Target, a helix-turn-helix domain protein from Bacillales: MVFSEVIKKALETNGITPSELARKTGYSAQYIGDVLKGHRRWNETTLTKACDVLGLEIVIVQKPNADKVS
Starting binder, a nanobody of 116 residues: QVQLQESGGGLVQAGGSLRLSCVASGRSISDDETVWFRQAPGKERKFVAAIHEHILIYAESVKGRFTISRDNAKNTVHLQMNSLKPEDTAVYYCHSYDIYTGAHYWGKGTQVTVSS

Predicted complex (target, then binder):
């Protein structure tokens, strides 16, 4: 579950439900629910929109995934 | 046994800088979702910054002032804190989440105190 714990904590802190996050990001409630449960991966676009709604800054650094090397 | 140990806290004047380190032992945290939280007295624990792979996430209140980074060779995650303010005063906790097993690991925390 990549980033789901961070986003869940931000939802609690902001008092925002997963359904409200879906509405504000333009994604379905089903899709948002699936990524929060770890049934789907976050992608950069979805994660960026969620962070915008939650007042979080997202920064993308070094595009290659270090897992492939180590 | 897996352990996380925070260091680098202390007393600093407003406008100053501190660098926190979270060193892991017992397993590699290079693939983990690693998060800094902070908790001020009488307040709920709050998100500060997170790192996983090439993605960094910051709370708006620390944007532009704090930088999270990872040193995989030293199995360490850092939090560089610049332009510190009295409202940054808190105990800072390192949390690491193993995405493969679902295990959670916490450090004991390090105190950061920013005087005006």
């Amino acid at each position: 579950m990549v980033f789901s714990e961070v986003i869940k904590k931000a939802l609690e802190t902001n008092g925002i439900t997963p359904s409200e996050l879906a509405r504000k990001t333009g994604y379905s409630a089903q899709y948002i629910g699936d990524v929060l449960k770890g049934h789907r991966r976050w992608n950069e676009t979805t994660l960026t929109k969620a962070c915008d709604v939650l007042g979080l800054e997202i920064v993308i650094v070094q595009k290659p995934n270090a897992d492939k090397v180590s | 046994q897996v352990q996380l140990q925070e260091s680098g806290g202390g007393l600093v004047q407003a406008g100053g800088s501190l660098r926190l380190s979270c060193v892991a032992s017992g397993r590699s945290i290079s693939d983990d979702e690693t998060v800094w939280f902070r908790q001020a007295p009488g307040k709920e624990r709050k998100f500060v910054a997170a790192i996983h792979e090439h993605i960094l996430i910051y709370a708006e209140s620390v944007k532009g002032r704090f930088t999270i980074s990872r040193d995989n060779a030293k199995n360490t995650v850092h939090l560089q804190m610049n332009s510190l303010k009295p409202e940054d005063t808190a105990v800072y906790y390192c949390h690491s989440y193993d995405i493969y097993t679902g295990a959670h690991y916490w450090g004991k925390g390090t105190q950061v105190t920013v005087s005006s």

Helix-turn-helix domains are best known for binding DNA. Both chains are numbered sequentially from the first residue shown, so the nanobody numbers do not follow an antibody scheme. Every structure here, and every gain, loss or tie, was computed; none was measured in a laboratory.

The site on the target had two parts. One was the start of its first helix, where Val2, Phe3 and Val6 offered apolar side chains, with the charged Glu5 and Lys9 among them. The other was a strand running from Leu56 to Ile60 and on into Val61, whose exposed backbone could pair with a strand of the binder. In the starting model, the binder's second CDR loop did that pairing: His54, Leu56 and Tyr58 made backbone-to-backbone hydrogen bonds with the target's Val61, Val59 and Glu57. Ile55 and Ile57 of the same loop lay against apolar target residues, including Phe3. From the first CDR loop, Glu33 reached Met1, Val2 and Phe3, and from the third, Tyr97 touched Met1.

Trial 1 made the substitution H52F in the second CDR loop. Summed up in a word, its predicted effect on binding was "worse". His52 had rested against the target's Phe3. The model gave no reliable placement for Phe52, so its new contacts could not be read. An aromatic ring facing Phe3 sounds reasonable on paper, and the contacts do not explain the loss. The starting design remained the running best.

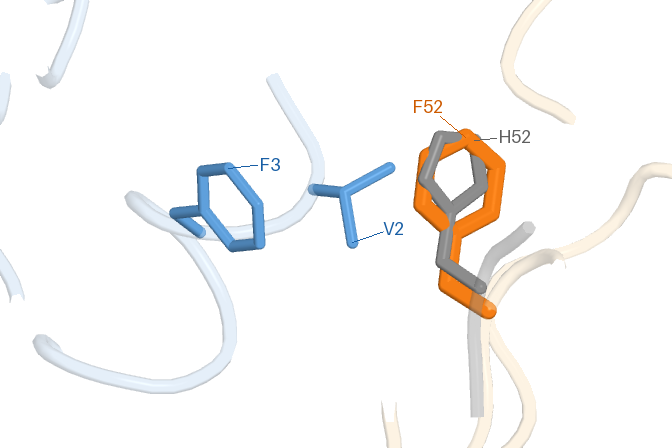
Close-up of H52F, with the old side chain in gray, the new one in orange, and the target's Val2 and Phe3 in blue. In every panel, a dashed line is a polar contact in that particular model; the text follows the consensus of the predictions, so the two can differ.

Trial 2 made the substitution Y58F, also in the second CDR loop. On a quick pass, it seemed neutral for predicted binding. Residue 58 kept its backbone hydrogen bond with the target's Glu57 and its packing on Val59, while side-chain contact with Glu57 gave way to contact with Ser70. The only thing removed was a hydroxyl group, which probably contributed little here. The running best did not change.

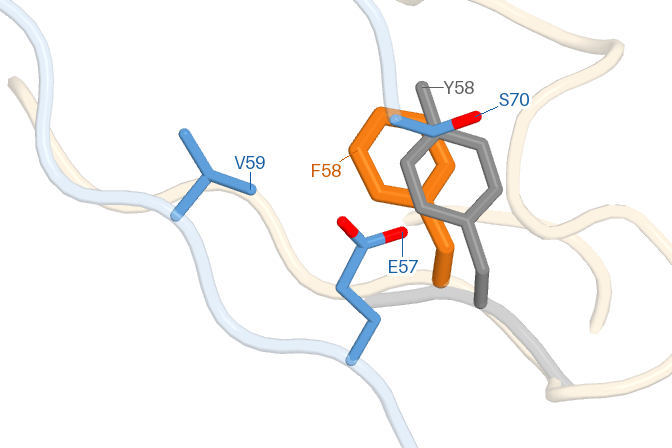
Close-up of Y58F, with the target's Glu57, Val59 and Ser70.

Trial 3 made the substitution I99L in the third CDR loop. Judged against the running best, the variant's predicted hold on the target was neither firmer nor looser. Ile99 had only grazed the target's Met1, and Leu99 grazed Met1 and Arg41. Elsewhere, the binder's Ile55 lost its packing on Phe3. Swapping one apolar side chain for another of equal size at the fringe of the interface would be expected to matter little. The starting design stayed in place.

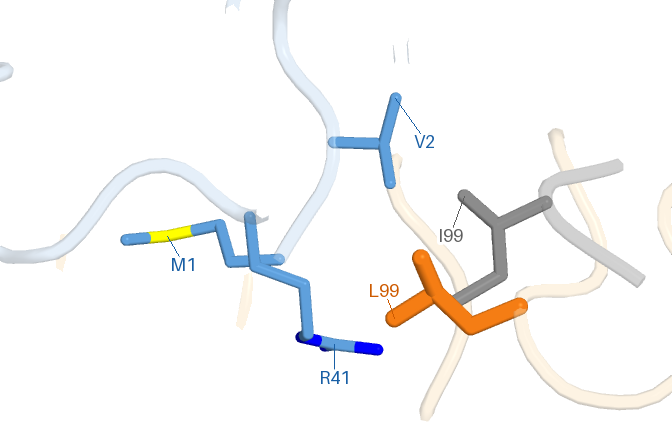
Close-up of I99L, with the target's Met1, Val2 and Arg41.

Trial 4 made the substitution D31E in the first CDR loop. In a word, the prediction was "neutral". Neither Asp31 nor Glu31 held a steady contact with the target, and the negative charge was kept, so there was little to gain or lose. The running best was still the starting design.

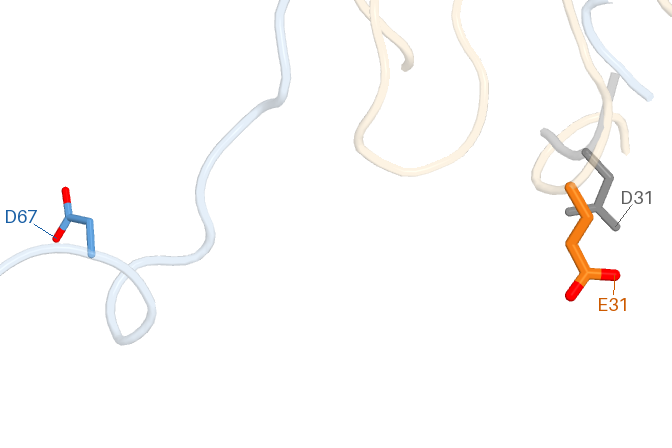
Close-up of D31E, with the target's Asp67.

Trial 5 combined two substitutions in the second CDR loop, H52F and H54N. A quick pass suggested that the pair hurt predicted binding. His52 had packed on the target's Phe3, and His54 had paired with Val61 through the backbone and packed on it. Neither new side chain was placed reliably. Since H52F had also been predicted worse by itself, the pair says little about Asn54. The running best was unchanged.

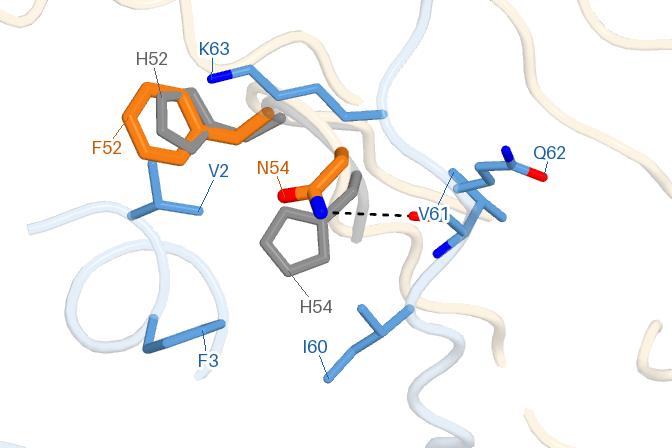
Close-up of H52F and H54N, with the target's Val2, Phe3, Ile60, Val61, Gln62 and Lys63.

Trial 6 made the substitution E33K in the first CDR loop. Judged against the running best, this variant's hold on the target was predicted to be looser. Glu33 had packed on the target's Met1 and Val2, and its side chain had hydrogen-bonded to the backbone of Val2 and Phe3. Lys33 had no dependable placement. A likely reason is that a long, positively charged side chain was a poor match for the apolar residues nearby. The starting design was kept.

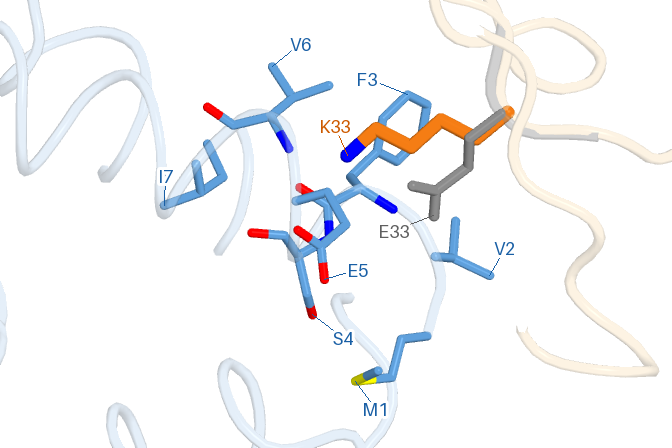
Close-up of E33K, laid onto the earlier design's pose, with the target's Met1, Val2, Phe3, Ser4, Glu5, Val6 and Ile7.

Trial 7 made the substitution E33Y at the same position. If one word had to do, the prediction was "worse". The contacts of Glu33 with Met1, Val2 and Phe3 were again the ones at stake, and Tyr33 could not be placed with confidence. Tyrosine has no charge, so charge cannot be the objection this time; its bulk may have been. The starting design remained the running best.

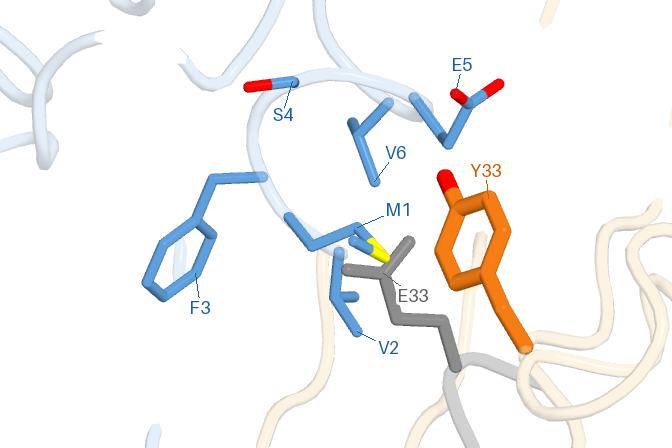
Close-up of E33Y, with the target's Met1, Val2, Phe3, Ser4, Glu5 and Val6.

Trial 8 combined E33L in the first CDR loop with H54N in the second. On a quick pass, the pair seemed to help predicted binding, and by a large margin. Leu33 packed on the target's Val2, Glu5 and Val6, in place of Glu33's contacts with Met1, Val2 and Phe3. Asn54 kept the backbone pairing with Val61, added a side-chain hydrogen bond to that residue's backbone, and packed on Val61 and Lys63. The whole pose also shifted. Binder residues Val35 and Phe37 now packed on Lys9 and Thr13, and Glu53 formed a salt bridge with Lys63, while His52 and Ile57 lost Phe3 and Ile55 lost Ile58. An apolar side chain among apolar neighbors, and a polar one beside exposed backbone, both make sense, but this trial cannot divide the credit. The double variant became the running best.

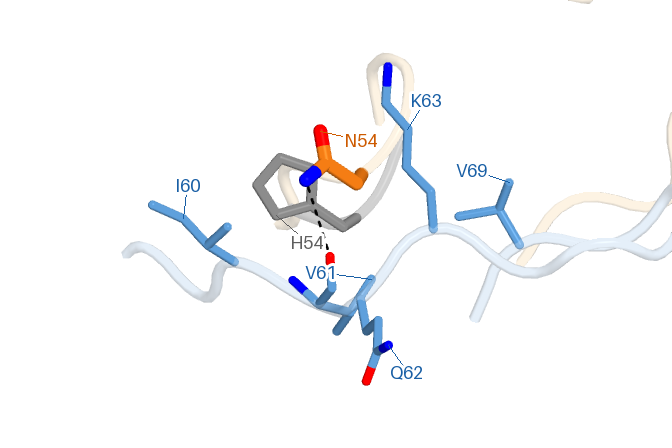
Close-up of H54N, with the target's Ile60, Val61, Gln62, Lys63 and Val69.

Trial 9 made the substitution I57L in the second CDR loop. Judged against the new running best, the variant's predicted hold was much looser. Ile57 had packed on the target's Val6 and Leu56; Leu57 packed on Val6 and Ile58, and the binder's Leu56 gained contact with Val59. Those contacts look no poorer than before, so they do not explain so large a loss. The design from trial 8 was retained.

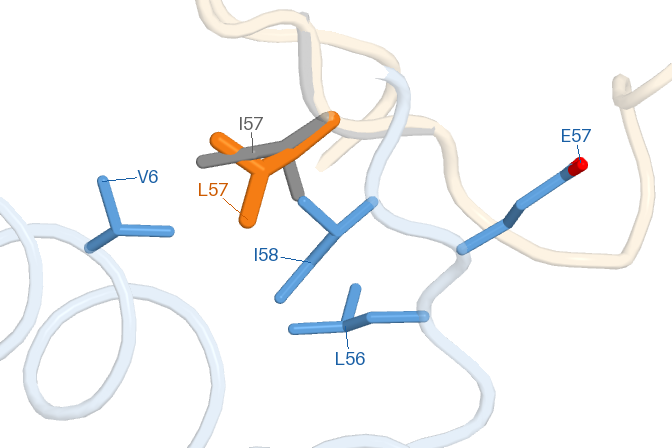
Close-up of I57L, with the target's Val6, Leu56, Glu57 and Ile58.

Trial 10 combined L56Y and A59L, both in the second CDR loop. In a word, the prediction was "worse", and far worse at that. Tyr56 kept the backbone pairing with the target's Val59 and the packing on Val61. Leu59, like Ala59, made only marginal contact, near Leu54, Gly55 and Leu56. The binder's Glu60 packed on the target's Leu56 but also came close to Asp52, and repulsion between these two negative charges may have contributed. The two substitutions cannot be separated. The running best stood.

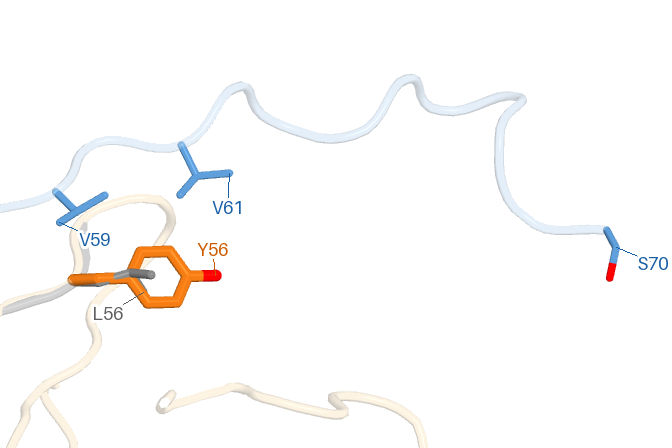
Close-up of L56Y, with the target's Val59, Val61 and Ser70.

Trial 11 made the substitution E53M in the second CDR loop. A quick pass pointed to weaker predicted binding. Glu53 had formed a salt bridge with the target's Lys63, whereas Met53 made no steady contact. Methionine carries no charge to offer a lysine, which probably accounts for the loss. The running best was not replaced.

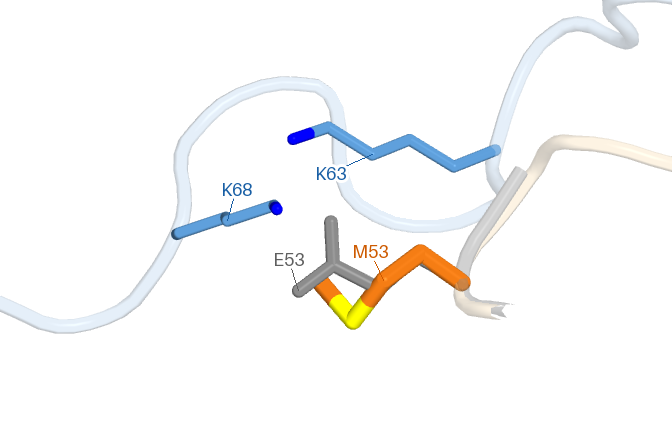
Close-up of E53M, with the target's Lys63 and Lys68.

Trial 12 made the substitution I57F in the second CDR loop. Judged against the running best, the variant was predicted to hold the target more firmly. Ile57 had packed on Val6 and Leu56; Phe57 packed on Phe3, Val6 and Ile58. Elsewhere, the side chain of the binder's Lys46 gained a hydrogen bond to the backbone of Thr13, while His104 lost one to Lys9. The larger aromatic ring probably covered more of this apolar patch. I57F was carried forward, giving a running best with Leu33, Asn54 and Phe57.

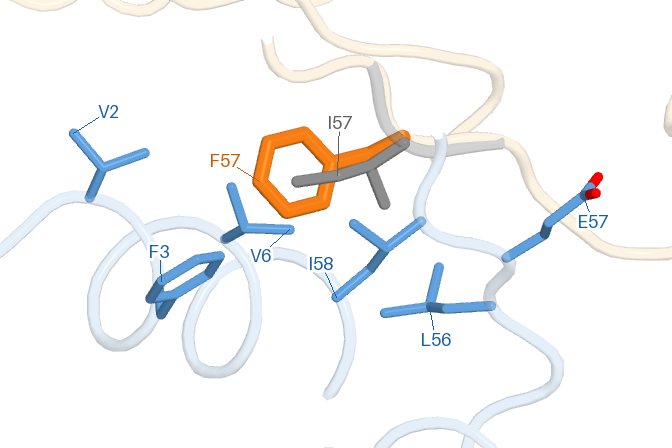
Close-up of I57F, with the target's Val2, Phe3, Val6, Leu56, Glu57 and Ile58.

Trial 13 made the substitution N54M in the second CDR loop. The one-word prediction was "worse". Met54 kept the backbone pairing with the target's Val61 and the packing on Val61 and Lys63, and it added contact with Pro64. What it lost was the side-chain hydrogen bond to the backbone of Val61, which methionine is poorly suited to make. That loss probably outweighed the extra packing. Asn54 stayed.

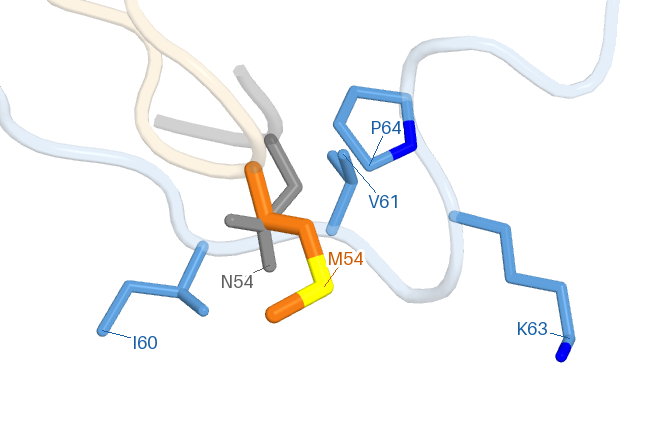
Close-up of N54M, with the target's Ile60, Val61, Lys63 and Pro64.

Trial 14 made the substitution L33E in the first CDR loop, restoring the starting residue within the improved design. On a quick pass, it seemed to hurt predicted binding badly. Leu33 had packed on the target's Val2, Glu5 and Val6. Glu33 packed on Phe3, Glu5 and Val6, and its side chain hydrogen-bonded to the backbone of all three. Contacts elsewhere were mixed: Phe47, Ala50 and His52 gained some, while Val35, Lys46 and Glu60 lost theirs with Lys9, Thr13 and Gly55. The new hydrogen bonds apparently did not repay the cost of placing a negative charge among apolar side chains and next to the acidic Glu5. Leu33 was kept.

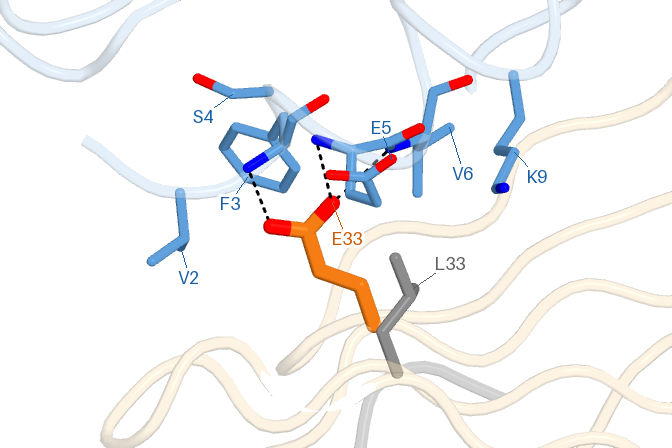
Close-up of L33E, with the target's Val2, Phe3, Ser4, Glu5, Val6 and Lys9.

Trial 15 combined L33F in the first CDR loop with N54F in the second. Judged against the running best, the double variant's predicted hold was much looser. At stake were Leu33's packing on Val2, Glu5 and Val6, and Asn54's hydrogen bonds and packing at Val61 and Lys63. Neither phenylalanine was placed reliably. Phe54 could not have replaced the side-chain hydrogen bond of Asn54, but the share of each substitution is unknown. The running best held.

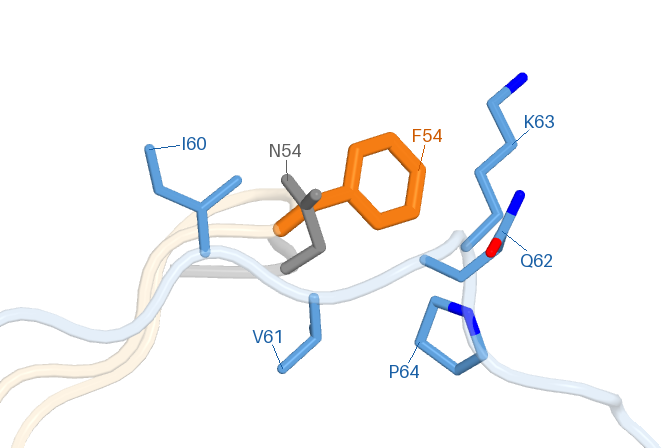
Close-up of N54F, with the target's Ile60, Val61, Gln62, Lys63 and Pro64.

Trial 16 made the substitution Y97Q in the third CDR loop. Put in a word, the prediction was "better". Tyr97, which had touched Met1 in the starting model, packed on Glu5 in the running best. Gln97 instead hydrogen-bonded to both Glu5 and Lys9. A polar, uncharged amide can plausibly satisfy an acid and a base together. Y97Q joined the running best.

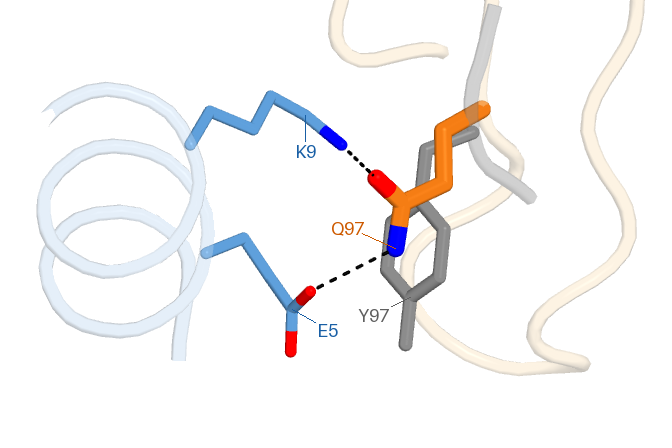
Close-up of Y97Q, with the target's Glu5 and Lys9.

Trial 17 combined N54Y and I55Y, neighbors in the second CDR loop. A quick pass indicated that the pair hurt predicted binding. Tyr54 kept the backbone pairing with Val61 and the contact with Lys63, but lost the side-chain hydrogen bond to Val61's backbone and the packing on that residue. Tyr55 kept Phe3 and gained Ile60. The losses at position 54 are the likelier cause, though the pair was not split. The running best was unchanged.

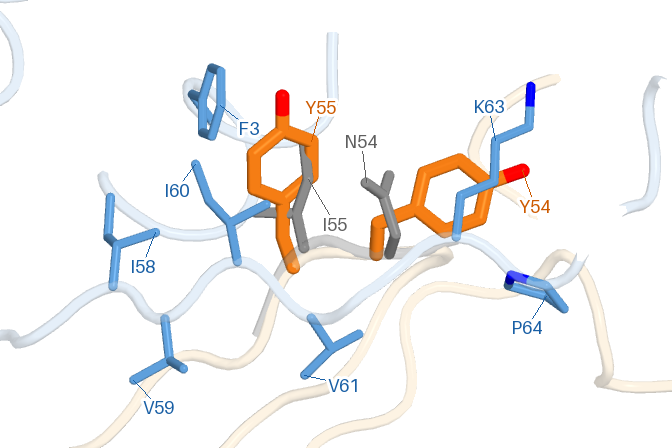
Close-up of N54Y and I55Y, with the target's Phe3, Ile58, Val59, Ile60, Val61, Lys63 and Pro64.

The overall best was therefore the design from trial 16, which carried E33L, H54N, I57F and Y97Q and was predicted to bind far better than the starting nanobody.

Best design: QVQLQESGGGLVQAGGSLRLSCVASGRSISDDLTVWFRQAPGKERKFVAAIHENILFYAESVKGRFTISRDNAKNTVHLQMNSLKPEDTAVYYCHSQDIYTGAHYWGKGTQVTVSS

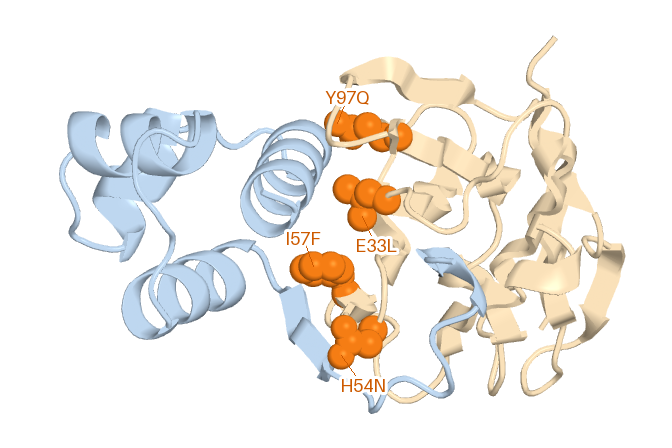
The whole final complex, with the target in pale blue, the binder in pale orange, and the side chains that differ from the start as orange spheres.

Taken together, the predictions favor a binder that treats the two parts of this site differently. Against the first helix, they favor apolar side chains of the right size. Position 33 sits by Val2, Glu5 and Val6 and did best with leucine; glutamate, lysine and tyrosine were all predicted worse, and phenylalanine failed in a pair that leaves its own share open. Position 57, facing Phe3, Val6 and Ile58, favored phenylalanine over isoleucine, and isoleucine over leucine. At the polar edge of the helix, position 97 favored glutamine, which can address Glu5 and Lys9 together.

Along the strand, the predictions favor keeping the backbone pairing of positions 54, 56, 58 and 60 with Val61, Val59, Glu57 and Gly55. Pairing alone was not enough, since variants that preserved it still lost ground. Position 54 favored asparagine, whose side chain also bonds to the backbone of Val61; methionine was worse, and the larger aromatics fell short only in combinations. Position 53 favored a negative charge to meet Lys63.

The things to avoid are a charge at position 33, the loss of the acid at position 53, and, in the starting design at least, phenylalanine at position 52, for reasons the contacts do not show. Enlarging positions 56 and 59 together also looks unwise, though which one matters is unresolved. Positions 31, 58 and 99 tolerated the conservative changes tried in the starting design, so the predictions give little reason to expect gains from similar swaps there.